The target is cytochrome c from Sulfurovum.

Target sequence: MKKRLSTATLILLISISFPTLSTANAKQGQRIYKKKLQKKCGFSAVRFARNHTQAEWEDIYNSGNFTAEAQKICPEIDIMKIKEKWWKELYAFSFKYAKDGIEPNGCND

Starting minibinder sequence: QKEDNFPAAEESMEKAYALVERVDKLENEQEDDPDSDESDALYDETYRAIREMKSRFSDSVIRRVYEEFSRQANGKEKSLLRRLMLVIESLQ

In silico complex, binder last:
């Protein structure tokens, strides 16, 4: 017998632990870049991110063009071998460290 | 050499789409580990289907079939078709 979604009030108490995605996604985006893109592109994740301002990155992402722009910046990216959900994380990193975003504090980026 | 057969092109697109759908499923089931190559065999199979399609049909035929599929697709299907088309366009 299937339970209907109308019992969602009980599920609400169980499903409230959603982590914030902003910082976690950006860290994962940097890791993905380093593991999957950096060798092919030949430059650091921060250098990739600094190709645009935060406003520019947001417009690129919201218009559905992030993957195409990434390939424009780095033509050697094998876009099929990047998990679809990873593009959101690559964007989160790029937004955070954009040209006018958070500056690296001597980090190894 | 390039075919002008829309039913065959639709069949080829359906095959490539089914592979992209399987890729999406596998990706949602596996760990978020950038060091993993667990999906590589399926990625390679998908690339082969796309390269076969491009060898048989012109870009204009492929684009027209894509637009037909996209017109009838729901939101999730549209996103998978868009992913497929990005890969098709990335291969010269």
């Amino acid at each position: 017998m299937k339970k209907r979604l109308s019992t969602a009030t009980l599920i609400l108490l169980i499903s409230i632990s959603f982590p914030t995605l902003s910082t976690a996604n950006a860290k994962q985006g940097q890791r993905i870049y380093k593991k999957k893109l950096q060798k092919k592109c030949g430059f650091s994740a921060v250098r990739f991110a600094r190709n645009h301002t935060q406003a520019e990155w947001e417009d690129i992402y919201n218009s559905g063009n992030f993957t195409a722009e990434a390939q424009k910046i780095c033509p050697e990216i094998d876009i099929m071998k990047i998990k679809e959900k990873w593009w959101k994380e690559l964007y989160a990193f790029s937004f955070k460290y954009a040209k006018d975003g958070i500056e690296p504090n001597g980090c190894n980026d | 050499q390039k075919e002008d057969n829309f039913p065959a092109a639709e069949e080829s697109m359906e095959k490539a789409y089914a592979l992209v759908e399987r890729v999406d499923k596998l990706e949602n089931e596996q760990e978020d580990d950038p060091d993993s190559d667990e999906s590589d065999a399926l990625y390679d199979e998908t690339y082969r289907a796309i390269r076969e399609m491009k060898s048989r049909f012109s870009d204009s035929v492929i684009r027209r079939v894509y637009e037909e599929f996209s017109r009838q697709a729901n939101g999730k299907e549209k996103s998978l078709l868009r992913r497929l088309m990005l890969v098709i366009e990335s291969l010269q």

All structures and binding effects described here are computed rather than measured, and may be mistaken.

## Mutant 1

N28E+D32Q+P34Q+D35V centers on the binder loop after helix 1. D32 bonds to target Q28, K85 and W86, P34 and D35 lie against target K35, and N28 has no stable partner. Predicted affinity is far lower, and the starting sequence remains the working design. No reliable binding mode emerges, possibly because salt bridges to target lysines are removed.

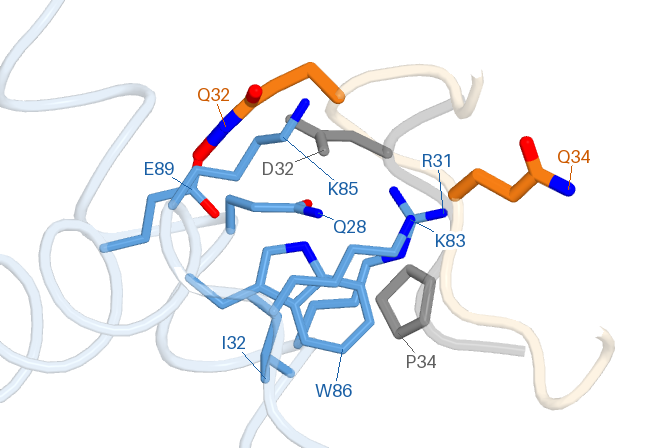
D32Q and P34Q near target R31, K85 and W86, with old side chains gray, new ones orange and target residues blue. Dashes in these pictures mark polar contacts in a single prediction; the text counts only contacts that most of the models share.

## Mutant 2

A18S+L86H changes noncontacting A18 in helix 1 and L86 in helix 4, which rests on target T67. The pair is computed to be strongly unfavorable and is dropped. The binder's placement is uncertain, and the two effects cannot be separated.

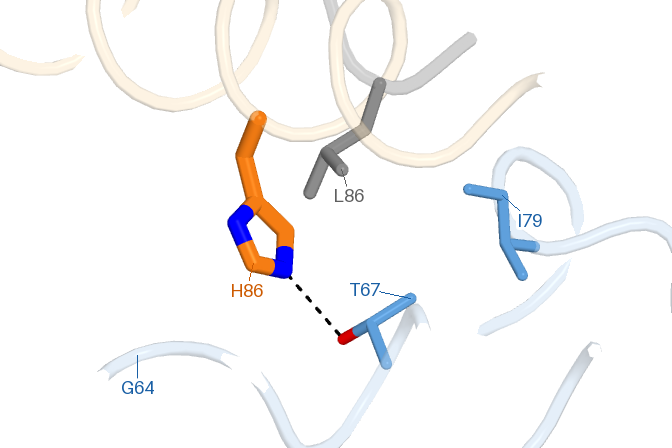
L86H beside target G64, T67 and I79.

## Mutant 3

Y43R replaces a helix 2 tyrosine lying against target M80 and K81. It is expected to reduce affinity greatly and is not kept. No dependable complex is modelled; in this sequence, a positive charge beside K81 may be a poor substitute for aromatic packing.

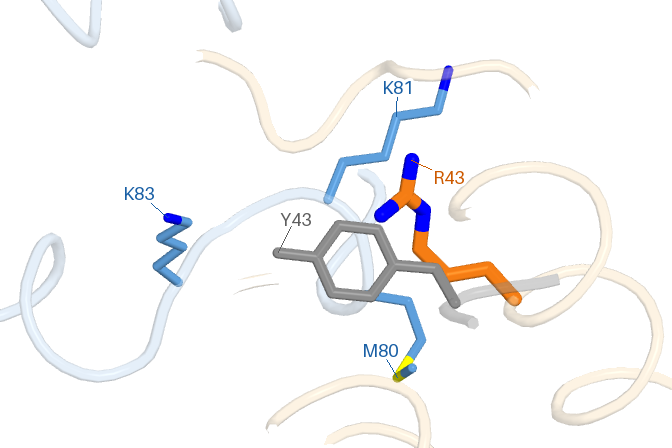
Y43R with target M80, K81 and K83.

## Mutant 4

V23F+D35Q+R82Q alters residues that respectively touch target M80, pair with K35 and hydrogen-bond to the G64 backbone. Predicted binding is much weaker, so the working design stands. The geometry is unresolved, but added bulk near M80 or the lost charges could contribute.

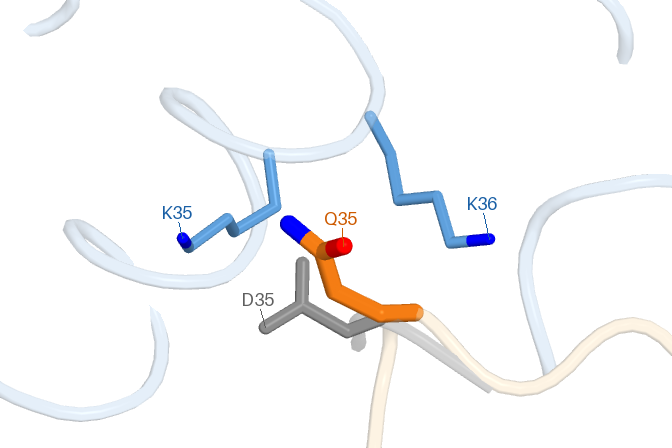
D35Q near target K35 and K36.

## Mutant 5

In E27Q+D32L+D35W+Y43V, the original acids contact target K35 and the K83–W86 stretch, while Y43 covers target M80 and K81. The set is predicted to be highly deleterious and is discarded. It yields no trustworthy orientation, plausibly because it strips negative charge from a surface facing lysines.

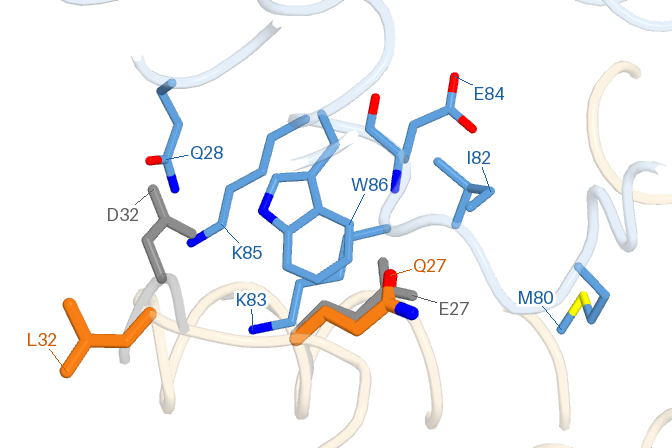
E27Q and D32L superimposed on the earlier pose, near target K83, K85 and W86.

## Mutant 6

V87A+S90R changes two helix 4 residues that meet target I79, with V87 also reaching M80. Predicted affinity falls sharply, and neither is retained. The new contacts are uncertain, though alanine may underfill this hydrophobic patch and arginine may crowd it.

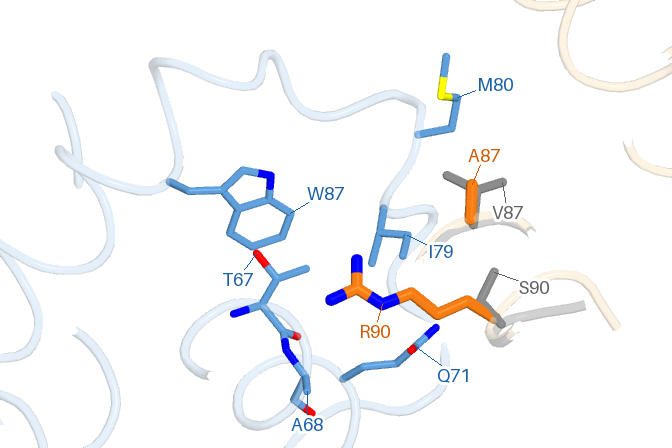
V87A and S90R overlaid on the earlier pose, by target Q71, I79 and M80.

## Mutant 7

Q30N+Y43Q+L86K affects a hydrogen bond from Q30 to target K83, along with packing by Y43 on target M80 and K81 and by L86 on T67. The combination is computed to be unfavorable and is set aside. Docking is ambiguous; losing nonpolar surface on both helices is a possible cause.

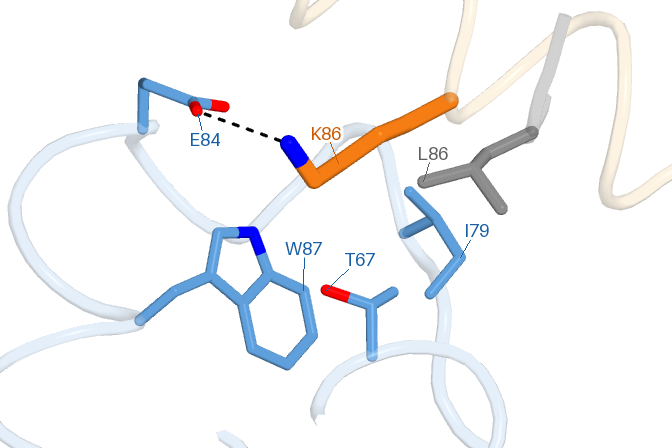
L86K near target T67, I79 and E84.

## Mutant 8

E27K+D33Q+P34V+L86A replaces E27, which contacts target K83–K85, and D33, which grazes W86. P34 sits against target R31, I32 and K35, and L86 against T67. The mutations are expected to reduce affinity substantially and are rejected. No clear arrangement results, although repulsion between binder K27 and the target lysines is plausible.

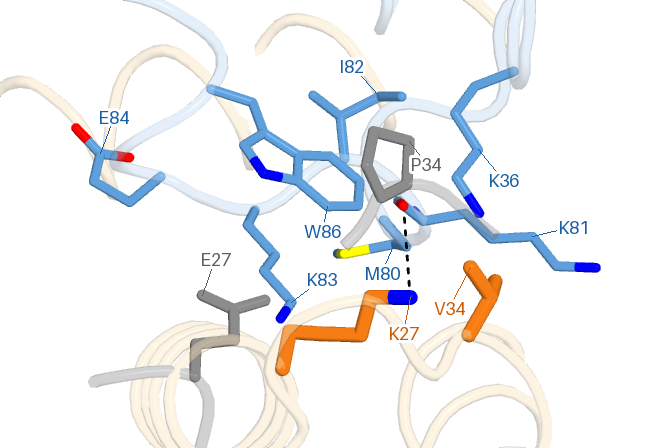
E27K and P34V with target K36, K83 and E84.

## Mutant 9

E27Q+Y43L+Y47K+R83L spans three helices. E27 contacts target K83–K85, both tyrosines cover M80 and K81, Y47 also hydrogen-bonds to target D78, and R83 pairs with target E84. Predicted binding is weaker, leaving the starting sequence in place.

Binder K47 forms a salt bridge with D78, L43 preserves the packing, and L83 meets target I79. However, binder V23, D44 and S90 lose their contacts, which may outweigh the gains.

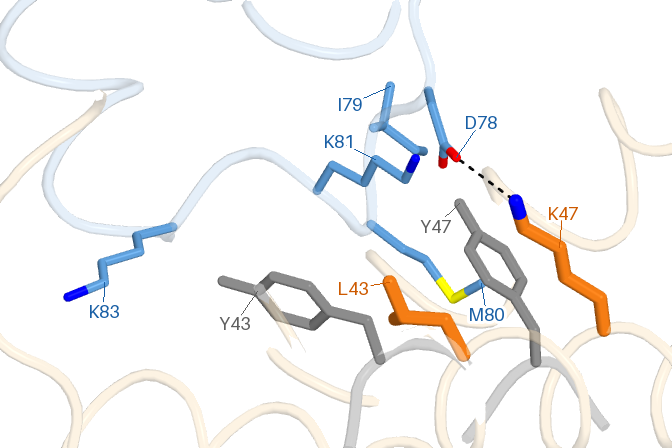
Y47K and Y43L beside target D78, M80 and K81.

## Mutant 10

D32A+P34Q+R82M removes the aspartate paired with target K85, the proline against target R31 and I32, and the arginine bonded to target G64. The result is computed to be very unfavorable and is not adopted. The complex is poorly defined, perhaps reflecting lost polar bonds and a looser loop.

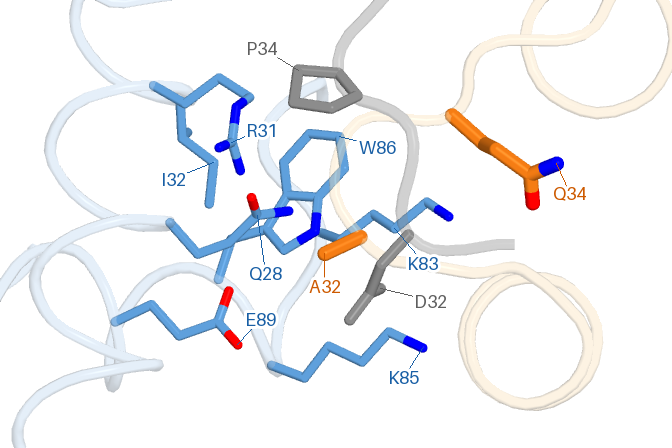
D32A and P34Q placed on the earlier pose, near target R31, I32 and K85.

## Mutant 11

V20I+S39L+S79D+L86H changes three positions without stable contacts, plus L86 on target T67. It is expected to enhance affinity and becomes the working design.

The binder shifts. H86 keeps the T67 contact and hydrogen-bonds to target E84, which D79 also touches. I20 grazes target M80, and L39 stays free. Binder N28 gains a bond to target K83 and D33 engages K35 and K36, while V23, E31 and D32 give up contacts. Histidine's ability to both pack and donate a hydrogen bond may help, but L86H also occurs in mutant 2, so any benefit appears to depend on context.

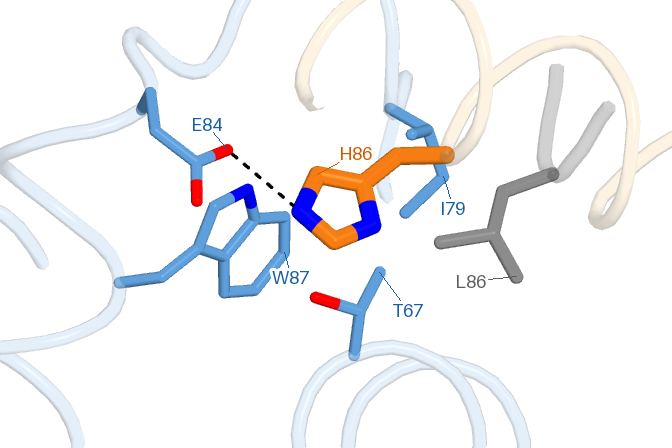
L86H with target T67, I79, E84 and W87.

## Mutant 12

D40N neutralizes a helix 2 residue with no persistent target contact. The mutation is predicted to be beneficial and is carried forward. N40 only brushes target K81, and binder D33 loses its hold on target K35 and K36, so the contacts do not explain the gain.

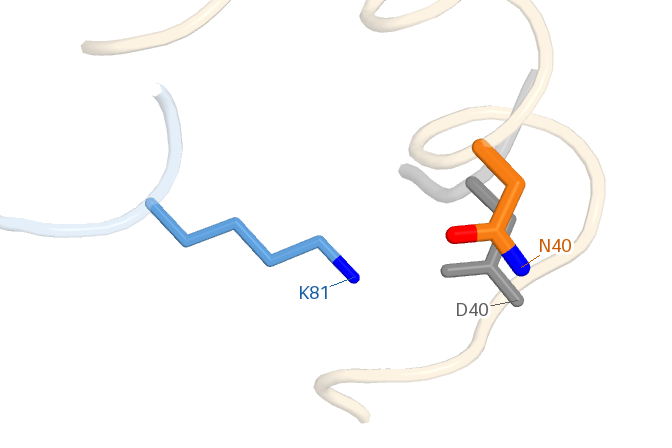
D40N beside target K81.

## Mutant 13

Y47E+D79Q replaces the tyrosine that bonds to target D78 and covers M80, and the aspartate against target E84. Predicted affinity is much lower, and both are dropped. No credible placement is found; glutamate would probably sacrifice ring packing and repel D78.

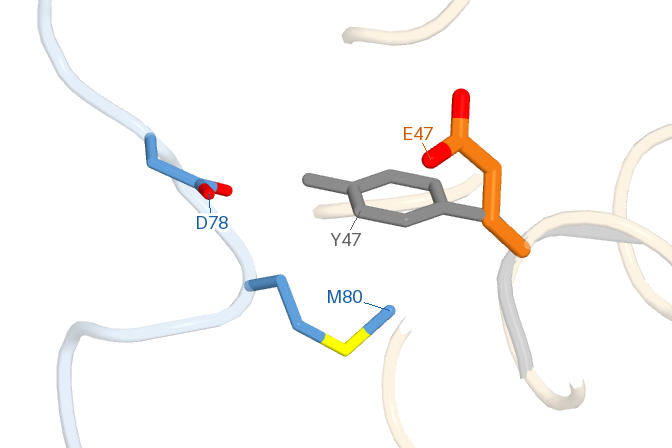
Y47E mapped onto the earlier pose, with target D78 and M80.

## Mutant 14

N28D+E31P+Y43R alters N28, hydrogen-bonded to target K83, the now unengaged loop residue E31, and Y43 on target M80 and K81. Predicted binding is stronger, and all three join the working design.

D28 forms a salt bridge with K83, as do binder D24 and E27, while binder D35 pairs with K81. P31 has no steady partner. R43 retains the packing despite the like charge of K81. Because Y43R alone is strongly disfavored in the starting sequence, the shifted pose or the surrounding acids may be what accommodates it here.

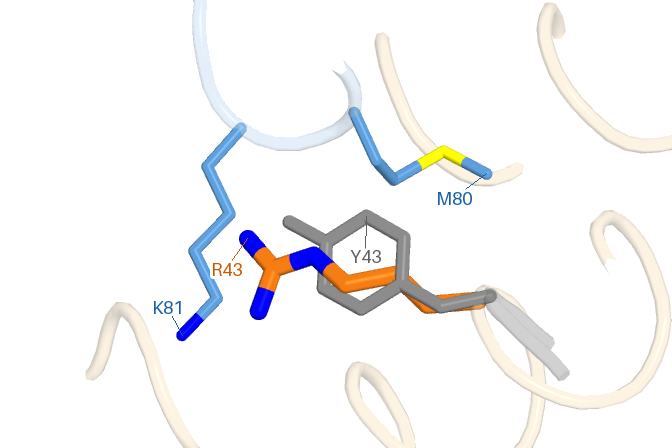
Y43R against target M80 and K81.

## Mutant 15

E27N+D28Y+R43K+D79E replaces two acids paired with target K83, the arginine on target M80 and K81, and the aspartate on target E84. It is predicted to be severely deleterious, so the working design is unchanged. The interface cannot be modelled reliably, but lost charge pairing with K83 is a likely contributor.

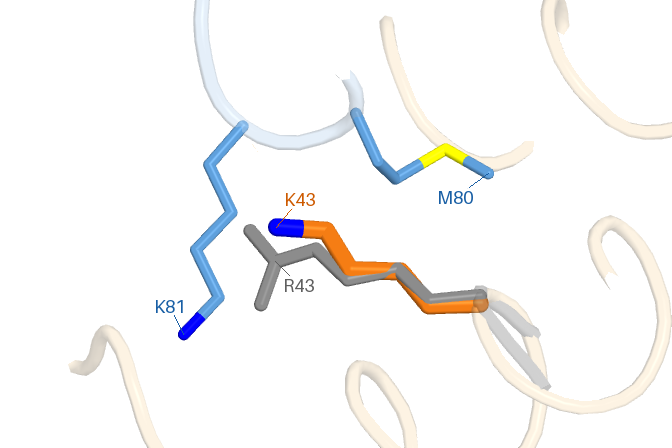
R43K set on the earlier pose, beside target M80 and K81.

## Mutant 16

In D28E+R83D+V87I+S90Y, the original D28 pairs with target K83, and binder R83 touches that lysine and bonds to the target M80 backbone. V87 and S90 meet target I79. The mutant is expected to reduce affinity and is not retained.

E28 loses the salt bridge, and D83 bonds to the target E84 backbone instead. I87 keeps its packing and Y90 extends to target T67, A68 and Q71, but binder D79 and H86 release E84. The broader packing apparently fails to offset these losses.

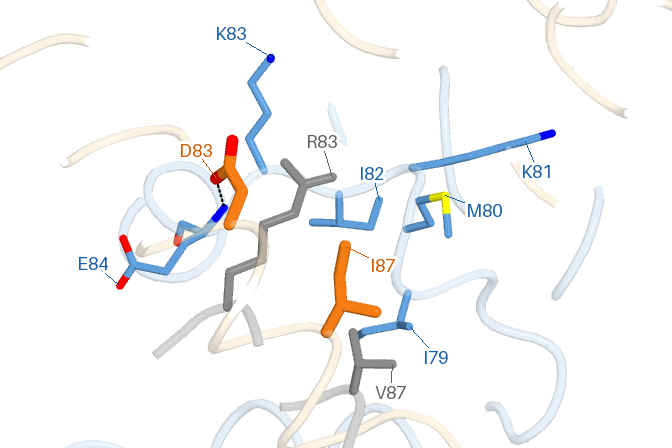
R83D and V87I near target I79, M80, K83 and E84.

## Mutant 17

D24E+E77T lengthens a helix 1 acid paired with target K83 and changes a noncontacting helix 4 residue. The pair is computed to be favorable and is kept. E24 only skims K83, T77 makes no stable contact, and binder E27 loses its salt bridge. Binder R83 no longer holds its charge near target K83, which may ease repulsion, but the contacts give no clear explanation.

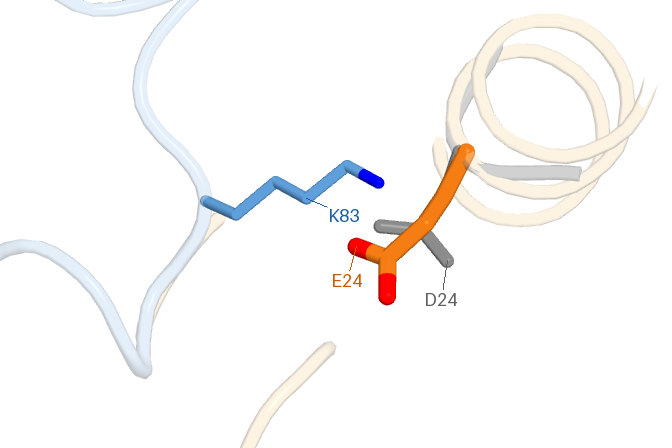
D24E beside target K83.

## Final design and target preferences

Mutant 17 is the best design overall, with far higher predicted affinity than the start and a confidently modelled interface. It carries V20I+D24E+N28D+E31P+S39L+D40N+Y43R+E77T+S79D+L86H.

Final sequence: QKEDNFPAAEESMEKAYALIERVEKLEDEQPDDPDSDELNALRDETYRAIREMKSRFSDSVIRRVYEEFSRQANGKTKDLLRRLMHVIESLQ

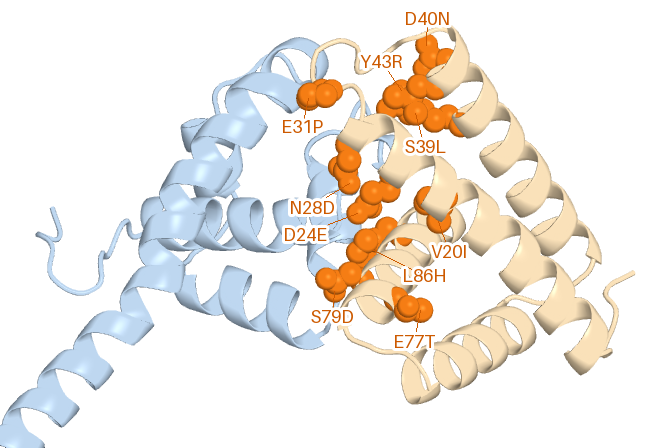
The final complex, with the target pale blue, the binder pale orange and side chains that differ from the start as orange spheres.

The predictions favor a binder that covers target I79 and M80 and meets the neighboring charges with polar partners. On helix 2, T46 and R43 lie against M80, and Y47 supplies both a ring for M80 and a hydrogen bond to target D78. On helix 4, compact V87 and S90 cover I79, and R83 bonds to the target backbone. Binder R82 and H86 offer target E84 a positive charge and a hydrogen bond, with D79 packed alongside. Aspartates at binder positions 28 and 35 pair with target K83 and K81, respectively.

The predictions disfavor mutants that remove acids facing these lysines, replace Y47, or put a bulky residue at position 90 while altering V87. Most of these preferences are inferred from combined mutations, and R43 and H86 appear in favored designs only alongside other changes.